# Replacements in a nanobody against an Actinomyces TfoX domain protein

The target was a TfoX N-terminal domain-containing protein from Actinomyces, possibly only one domain of it. All structures and binding effects here were computed, and none was measured.

Target sequence: MATTARTAERLARLLGPGARTRPMMGEYVLYWRDRVVGGLYDERLLLKDVAAVREAAPDAPLEEPYPGARPLRRLPLPDDEHSAGALVELLEAAWDQVPPPQRRCGKRDRGPRWSR

Starting nanobody: QVQLQESGGGLVQAGESLRLSCAASGGTSSINIMGWFRQAPGKEREFVASINRQGNPRYAMDFVKGRFTISRDNSKNTLYLQMNSLKPEDTAVYYCAAIPLEDLRDFYEPKMYWGQGTQVTVSS

Predicted complex (target, then binder):
């Protein structure tokens, strides 16, 4: 199964203006304050396994977003302002532990315009 | 580096089948995920299906499930989309896309390589 746009839009709304999702092959990359912190894969919220995430959710399972990819920590999708606020605090704690965006060398074919 | 070439589009009547192909060249040993998207006139491009190197498919929500089958042949570096029971609403330009493994492991601005598209037109 892929991830629906509805799930991605709801997550971004709950997390507020620091969050952005970007579609990728039927799944979504999650950005917090312009850094990739994880994504939505098969309706699962998966975060990069950085120290802040391991400390906040030591029992969260490691799951591959797809076979062969680096495992990420699975966390519950927030469903209200309280759980969203807790996730925001976690993302703030993790933010300086994930690298900033990088430009890639060489030409990239961006293709036709994406839908958001 | 990766270049993608779609083929197999055309004009068909409702209820008929088509098989789209996408040949990949240039640095293809690193490709992890390939997929199909489509864009109908006046609409945004939408995800159809993807498949990883191990052959595990993912499909967009149920509107295409059961009629479309994605597959790939790693020995030929070719992606396929079998489209059965075609309907006029399936009329679109179909695009092949690919993500190399290293861009996925990076997680920083995953880039997708795109083909030029192939037109599928389904008449009533």

Numbering is sequential along each chain, without an antibody scheme.

The starting design gathered I33, F37, F47, S50, I99 and M112 around target M25. Its CDR2 packed on target P67 through N52 and formed a salt bridge to target E27 through R58. CDR3 reached target Y66, R70 and the arginine-rich tail. Each trial was compared with the best design so far, called the working design.

## 1. N56S

In predicted binding, N56S was neither a gain nor a loss relative to the working design. In CDR2, N56 had only grazed target P67, and the shorter serine made no lasting contact, so little seemed to be at stake. N56 stayed.

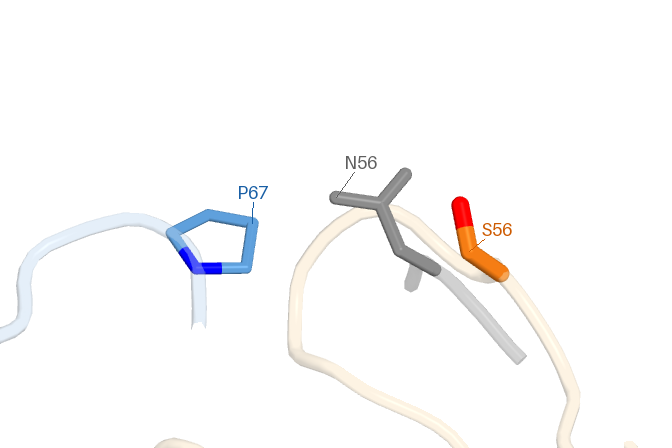
N56S near target P67, with the old side chain gray, the new one orange and target residues blue. Throughout, dashed lines are the polar contacts of just the one model drawn; a bond that most other predictions lack is treated as absent in the text.

## 2. N32F

With N32F, modelled binding came out about equal to the working design. This CDR1 position went from brushing target Y66 and P67 to packing on both and on A69. An aromatic ring suits such nonpolar neighbors, but the added contact brought no clear benefit and was not kept.

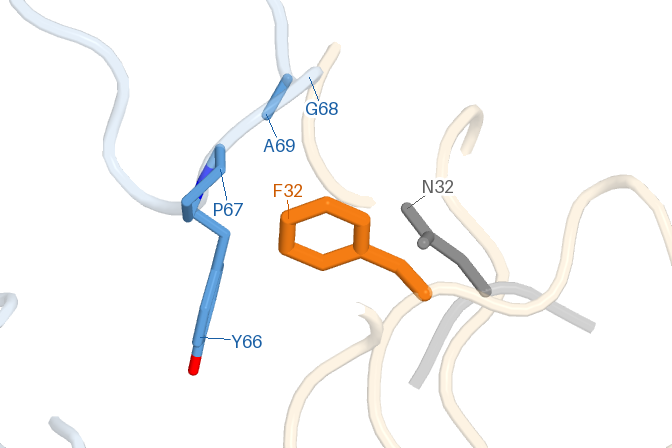
N32F beside target Y66, P67, G68 and A69.

## 3. Y113A

Against the working design, Y113A likely tied on predicted binding. The CDR3 tyrosine had packed on and hydrogen-bonded to target R108. Alanine did neither, and binder W114 also lost its packing on target W114. These tail contacts appeared dispensable, though the working design stayed unchanged.

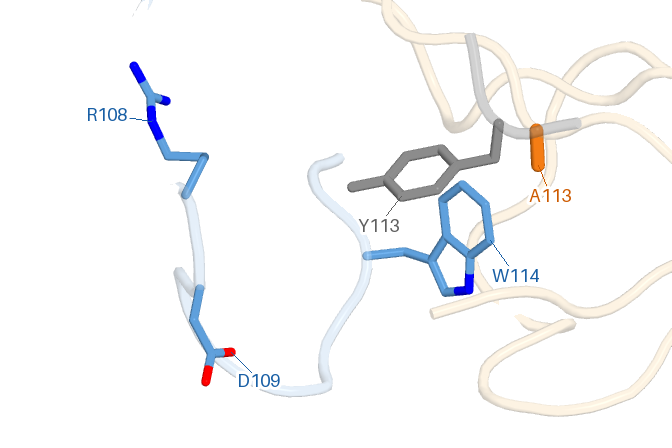
Y113A with target R108, D109 and W114.

## 4. Y108G

Y108G left predicted affinity about as it was and was not kept. The CDR3 tyrosine had rested on target P99 and Q102, whereas glycine just skimmed V36 and K48. Binder F107 took up packing on target P99 and gained a backbone hydrogen bond to K48, perhaps compensating.

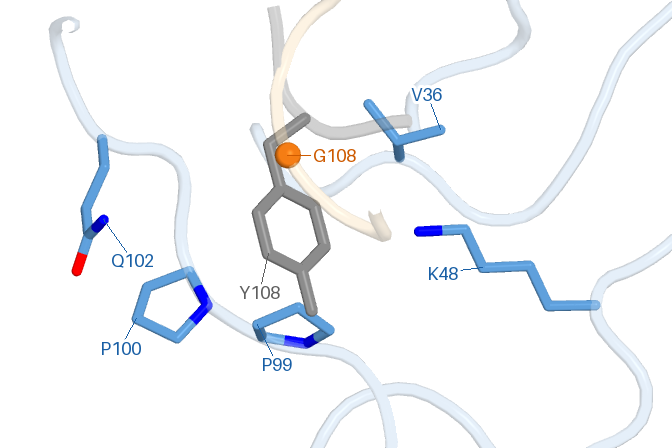
Y108G with target V36, K48, P99, P100 and Q102.

## 5. S50M+Y59F

S50M+Y59F was a step backward in predicted binding and was dropped. In CDR2, S50 had packed on target M25 and hydrogen-bonded to its backbone, while Y59 lightly touched target A2. The variant could not be placed reliably, so its contacts were unknown. A larger side chain might have crowded target M25, but neither replacement was tested alone.

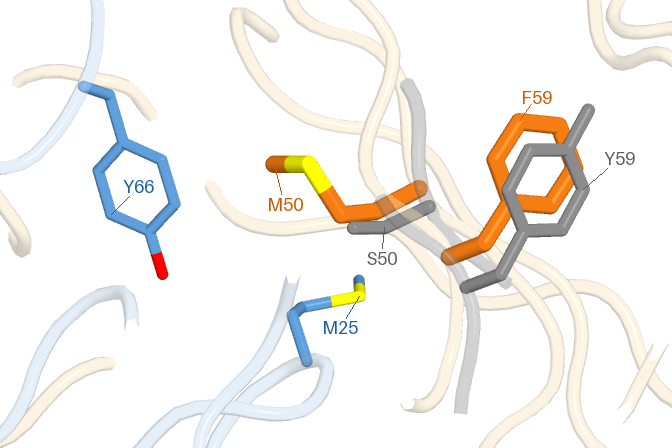
S50M+Y59F with target M25 and Y66.

## 6. L101V

With L101V, computed binding was about level with the working design. The CDR3 leucine's faint contact with target G68 vanished with the shorter valine. Binder S50 also lost its hydrogen bond to the target M25 backbone, suggesting that this bond was not essential. L101 stayed.

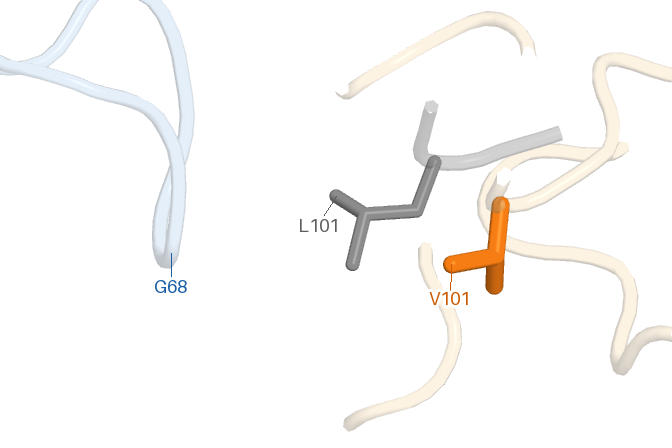
L101V near target G68.

## 7. N52D

Against the working design, N52D won on predicted binding by a large margin and was carried forward. Both CDR2 side chains packed on target P67, so the direct contact did not explain the gain.

Elsewhere, binder R105 gained hydrogen bonds to the target G68 backbone and, through its own backbone, to R70. The binder F107 backbone bonded to target K48, and binder R58 no longer lay close to the like charge of target R44. Aspartate keeps asparagine's shape while adding a negative charge, which may have favored this arrangement of the loops.

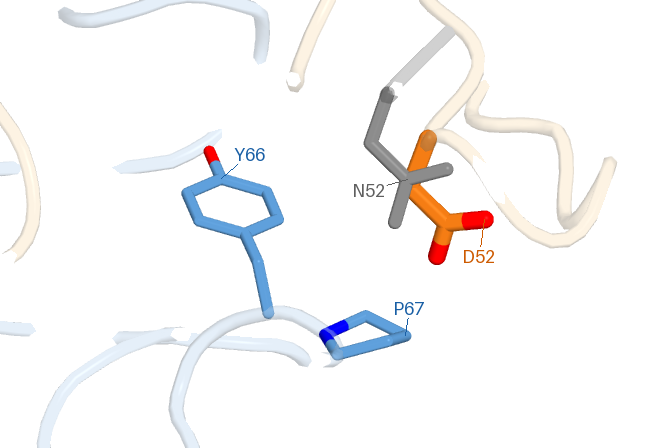
N52D beside target Y66 and P67.

## 8. M112E

M112E improved predicted affinity and joined N52D in the working design. The CDR3 methionine had packed on target M25. Glutamate packed on M24 and hydrogen-bonded to the M25 backbone, plausibly because its carboxylate suited an exposed backbone NH.

Binder F47 gained packing on target A2. Binder R58 bonded to the target P65 backbone, but lost packing on E27 and again approached R44. The hydrogen bonds from binder S50 to target M25 and binder F107 to target K48 disappeared.

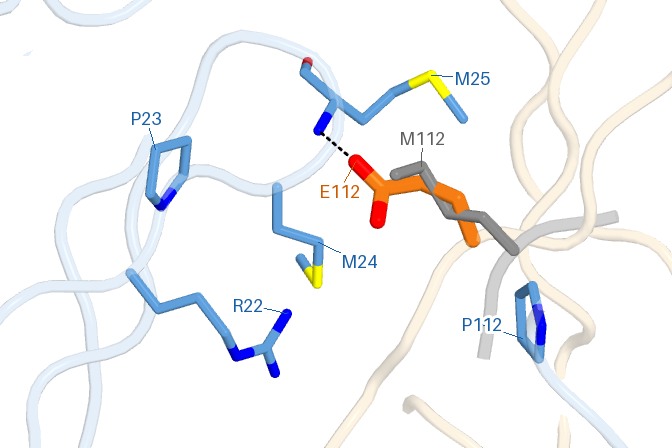
M112E with target R22, P23, M24, M25 and P112.

## 9. Y108G+E112Q

For predicted binding, Y108G+E112Q was a setback and was not kept. Glycine gave up the tyrosine's packing on target P99. Glutamine retained the target M24 contact and M25 backbone bond, and added packing on M25. Since Y108G alone had been neutral on the starting design, the lost charge at binder position 112 was a plausible cause, though E112Q was never isolated.

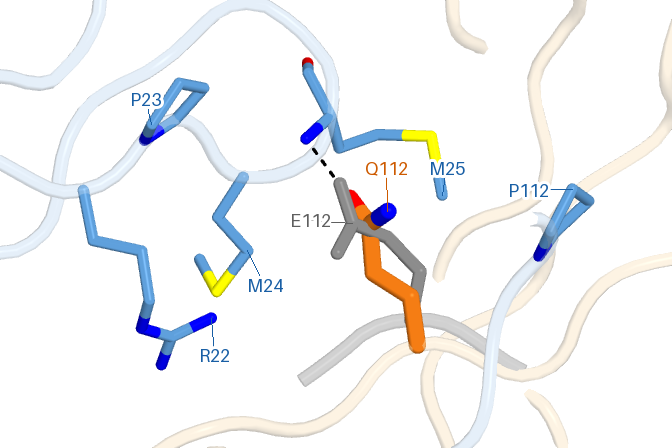
E112Q with target R22, P23, M24, M25 and P112.

## 10. D103P+R105Y

With D103P+R105Y, modelled binding came out far weaker, and the pair was discarded. Neither residue at CDR3 position 103 held a steady contact. Tyrosine at 105 packed on target R70 but lacked the arginine's hydrogen bonds to G68 and R70.

Binder L104 lost its packing on target A69 and its backbone bond with R70, while binder E112 traded target M24 for a salt bridge with R22. Proline's rigidity, the missing arginine or both may have unseated the loop.

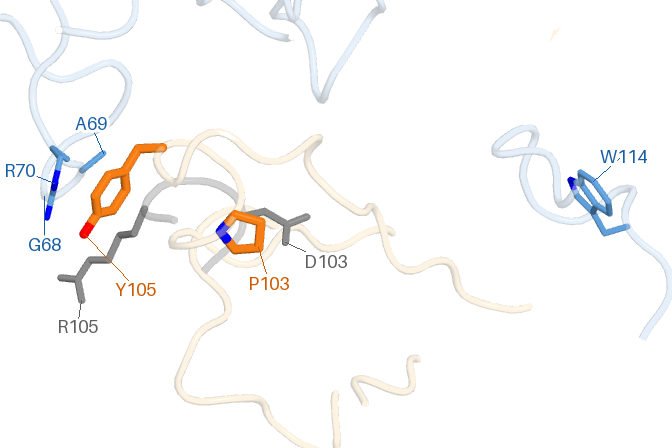
D103P+R105Y with target G68, A69, R70 and W114.

## 11. L104G+Y108G

Against the working design, L104G+Y108G lost heavily on predicted binding and was dropped. In CDR3, L104 had packed on target Y66 and A69 and paired backbones with R70. G104 kept none of this, and G108 exchanged packing on target P99 for glancing contacts with V36 and K48.

The binder shifted, its P110 lost a backbone bond to target R22, and its E112 left target M24 and M25 to pair with R22. Losing the leucine's hydrophobic anchor probably mattered, although two glycines together could also have loosened the loop.

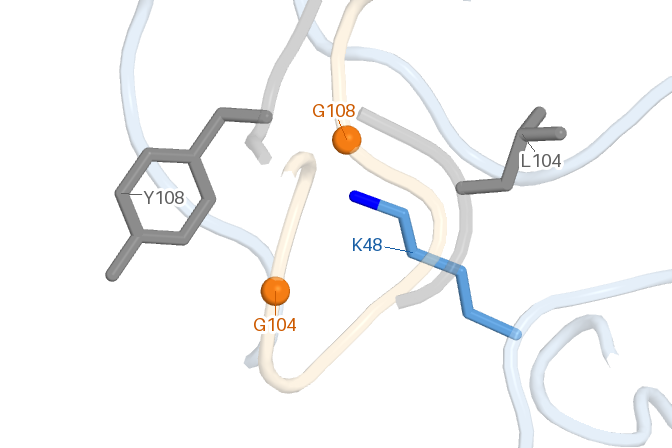
L104G+Y108G near target K48, with the old binder laid onto the new pose.

## 12. I99F

I99F greatly weakened predicted affinity, so I99 stayed. The new CDR3 ring packed on target M24 and M25, as isoleucine had, but the pose moved. Binder E112 gained packing on target M25 while binder S50 lost it, and binder L104 lost its hold on target Y66 and R70. The ring was probably too bulky for this central site.

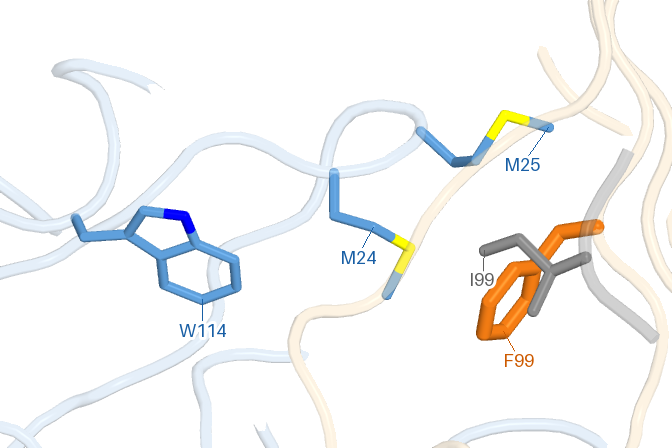
I99F with target M24, M25 and W114.

## 13. Y108N

In predicted binding, Y108N was neither an advance nor a retreat, and it was not kept. Packing on target P99 gave way to light contacts with V36, K48, P99 and Q102. Binder F107 settled on target G38 and Y41 and bonded through its backbone to K48, again perhaps making up for the missing tyrosine.

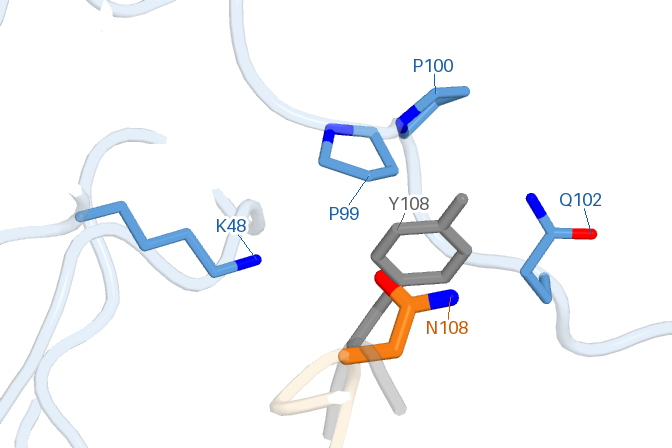
Y108N with target K48, P99, P100 and Q102.

## 14. P100S

With P100S, computed binding came out weaker, so P100 stayed. Neither residue steadily touched the target. However, binder N32 lost a hydrogen bond to the target P67 backbone, and binder L104 lost its contacts with target A69 and R70. Binder K111 gained packing on target R104. Proline restricts the backbone and may have held CDR3 in a useful shape.

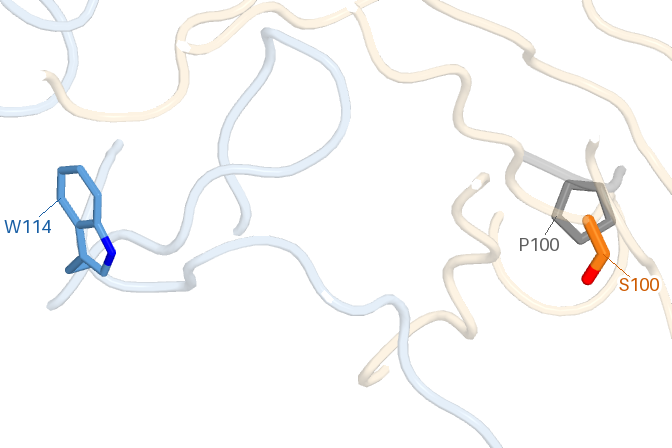
P100S with target W114.

## 15. Y113D

Against the working design, Y113D was a likely tie in predicted binding and was not adopted. The tyrosine by now had no stable contact, whereas aspartate formed a salt bridge with target R104. The pose shifted, adding contacts with target K48, R103 and R104 but costing the backbone bonds from binder L104 and R105 to target R70. Gains and losses may have cancelled.

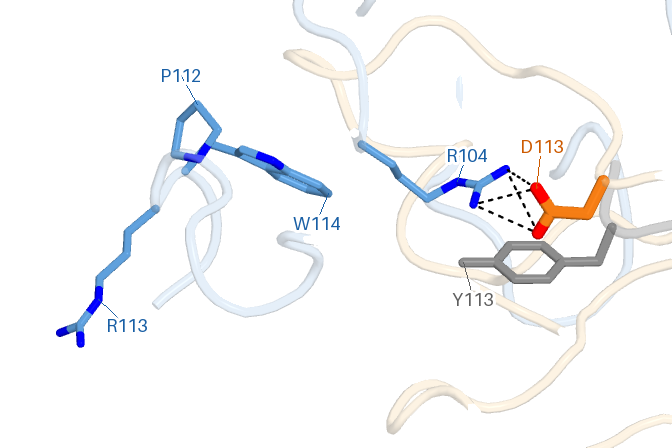
Y113D with target R104, P112, R113 and W114.

## 16. A98L+F107Q

A98L+F107Q raised predicted affinity and was carried forward. At the base of CDR3, leucine only brushed target M25, as alanine had. Q107 grazed target Q102, where phenylalanine had held no steady contact.

Binder L101 gained packing on target G68, and binder Y108 on target R103. The contacts from binder N32 to target P67 and binder W114 to target P112 were lost. The benefit may have come indirectly through loop shape, and neither replacement could be credited alone.

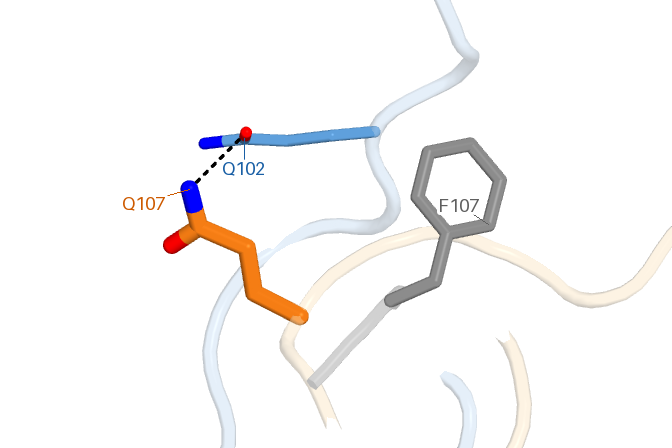
F107Q near target Q102, with the old binder laid onto the new pose.

The best design overall carried N52D+A98L+F107Q+M112E. It was predicted to bind far better than the start, with a confidently modelled interface.

Final nanobody: QVQLQESGGGLVQAGESLRLSCAASGGTSSINIMGWFRQAPGKEREFVASIDRQGNPRYAMDFVKGRFTISRDNSKNTLYLQMNSLKPEDTAVYYCALIPLEDLRDQYEPKEYWGQGTQVTVSS

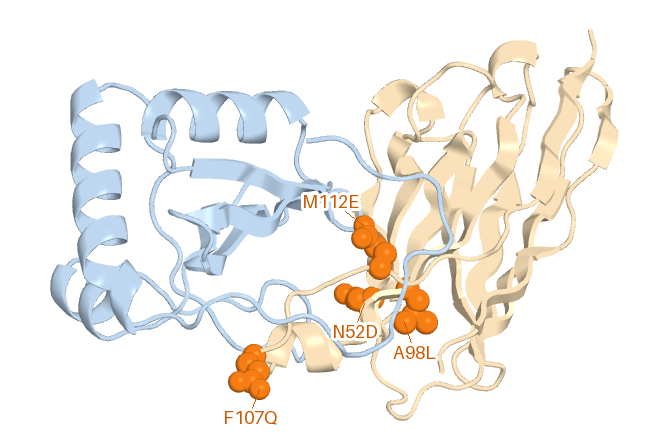
The final complex, with the target pale blue, the binder pale orange and side chains that differ from the start as orange spheres.

## What the predictions favor for this target

The predictions favored enclosing target M24 and M25 with binder F37, F47, a small S50 and an aliphatic I99, with glutamate at 112 bonding to the M25 backbone. Along target Y66 to R70, they favored aspartate at binder position 52 and a CDR3 retaining P100, a hydrophobic L104 and a hydrogen-bonding R105. The evidence for 50, 104 and 105 came from paired replacements, as did that for L98 and Q107, while F37 and F47 were never varied.

In the final model, binder R58 paired with target E27, and the acidic binder residues E102, D103 and E109 met target R104 or R22. Extra contact was not enough in itself, since neither a ring at binder position 32 nor a salt bridge from 113 helped. Binder positions 56, 101, 108 and 113 tolerated smaller side chains.

The predictions argued against an aromatic ring at binder position 99 and against replacing P100 with serine. More tentatively, they disfavored bulk at 50, proline at 103, glycine at 104, tyrosine at 105 and an uncharged residue at 112.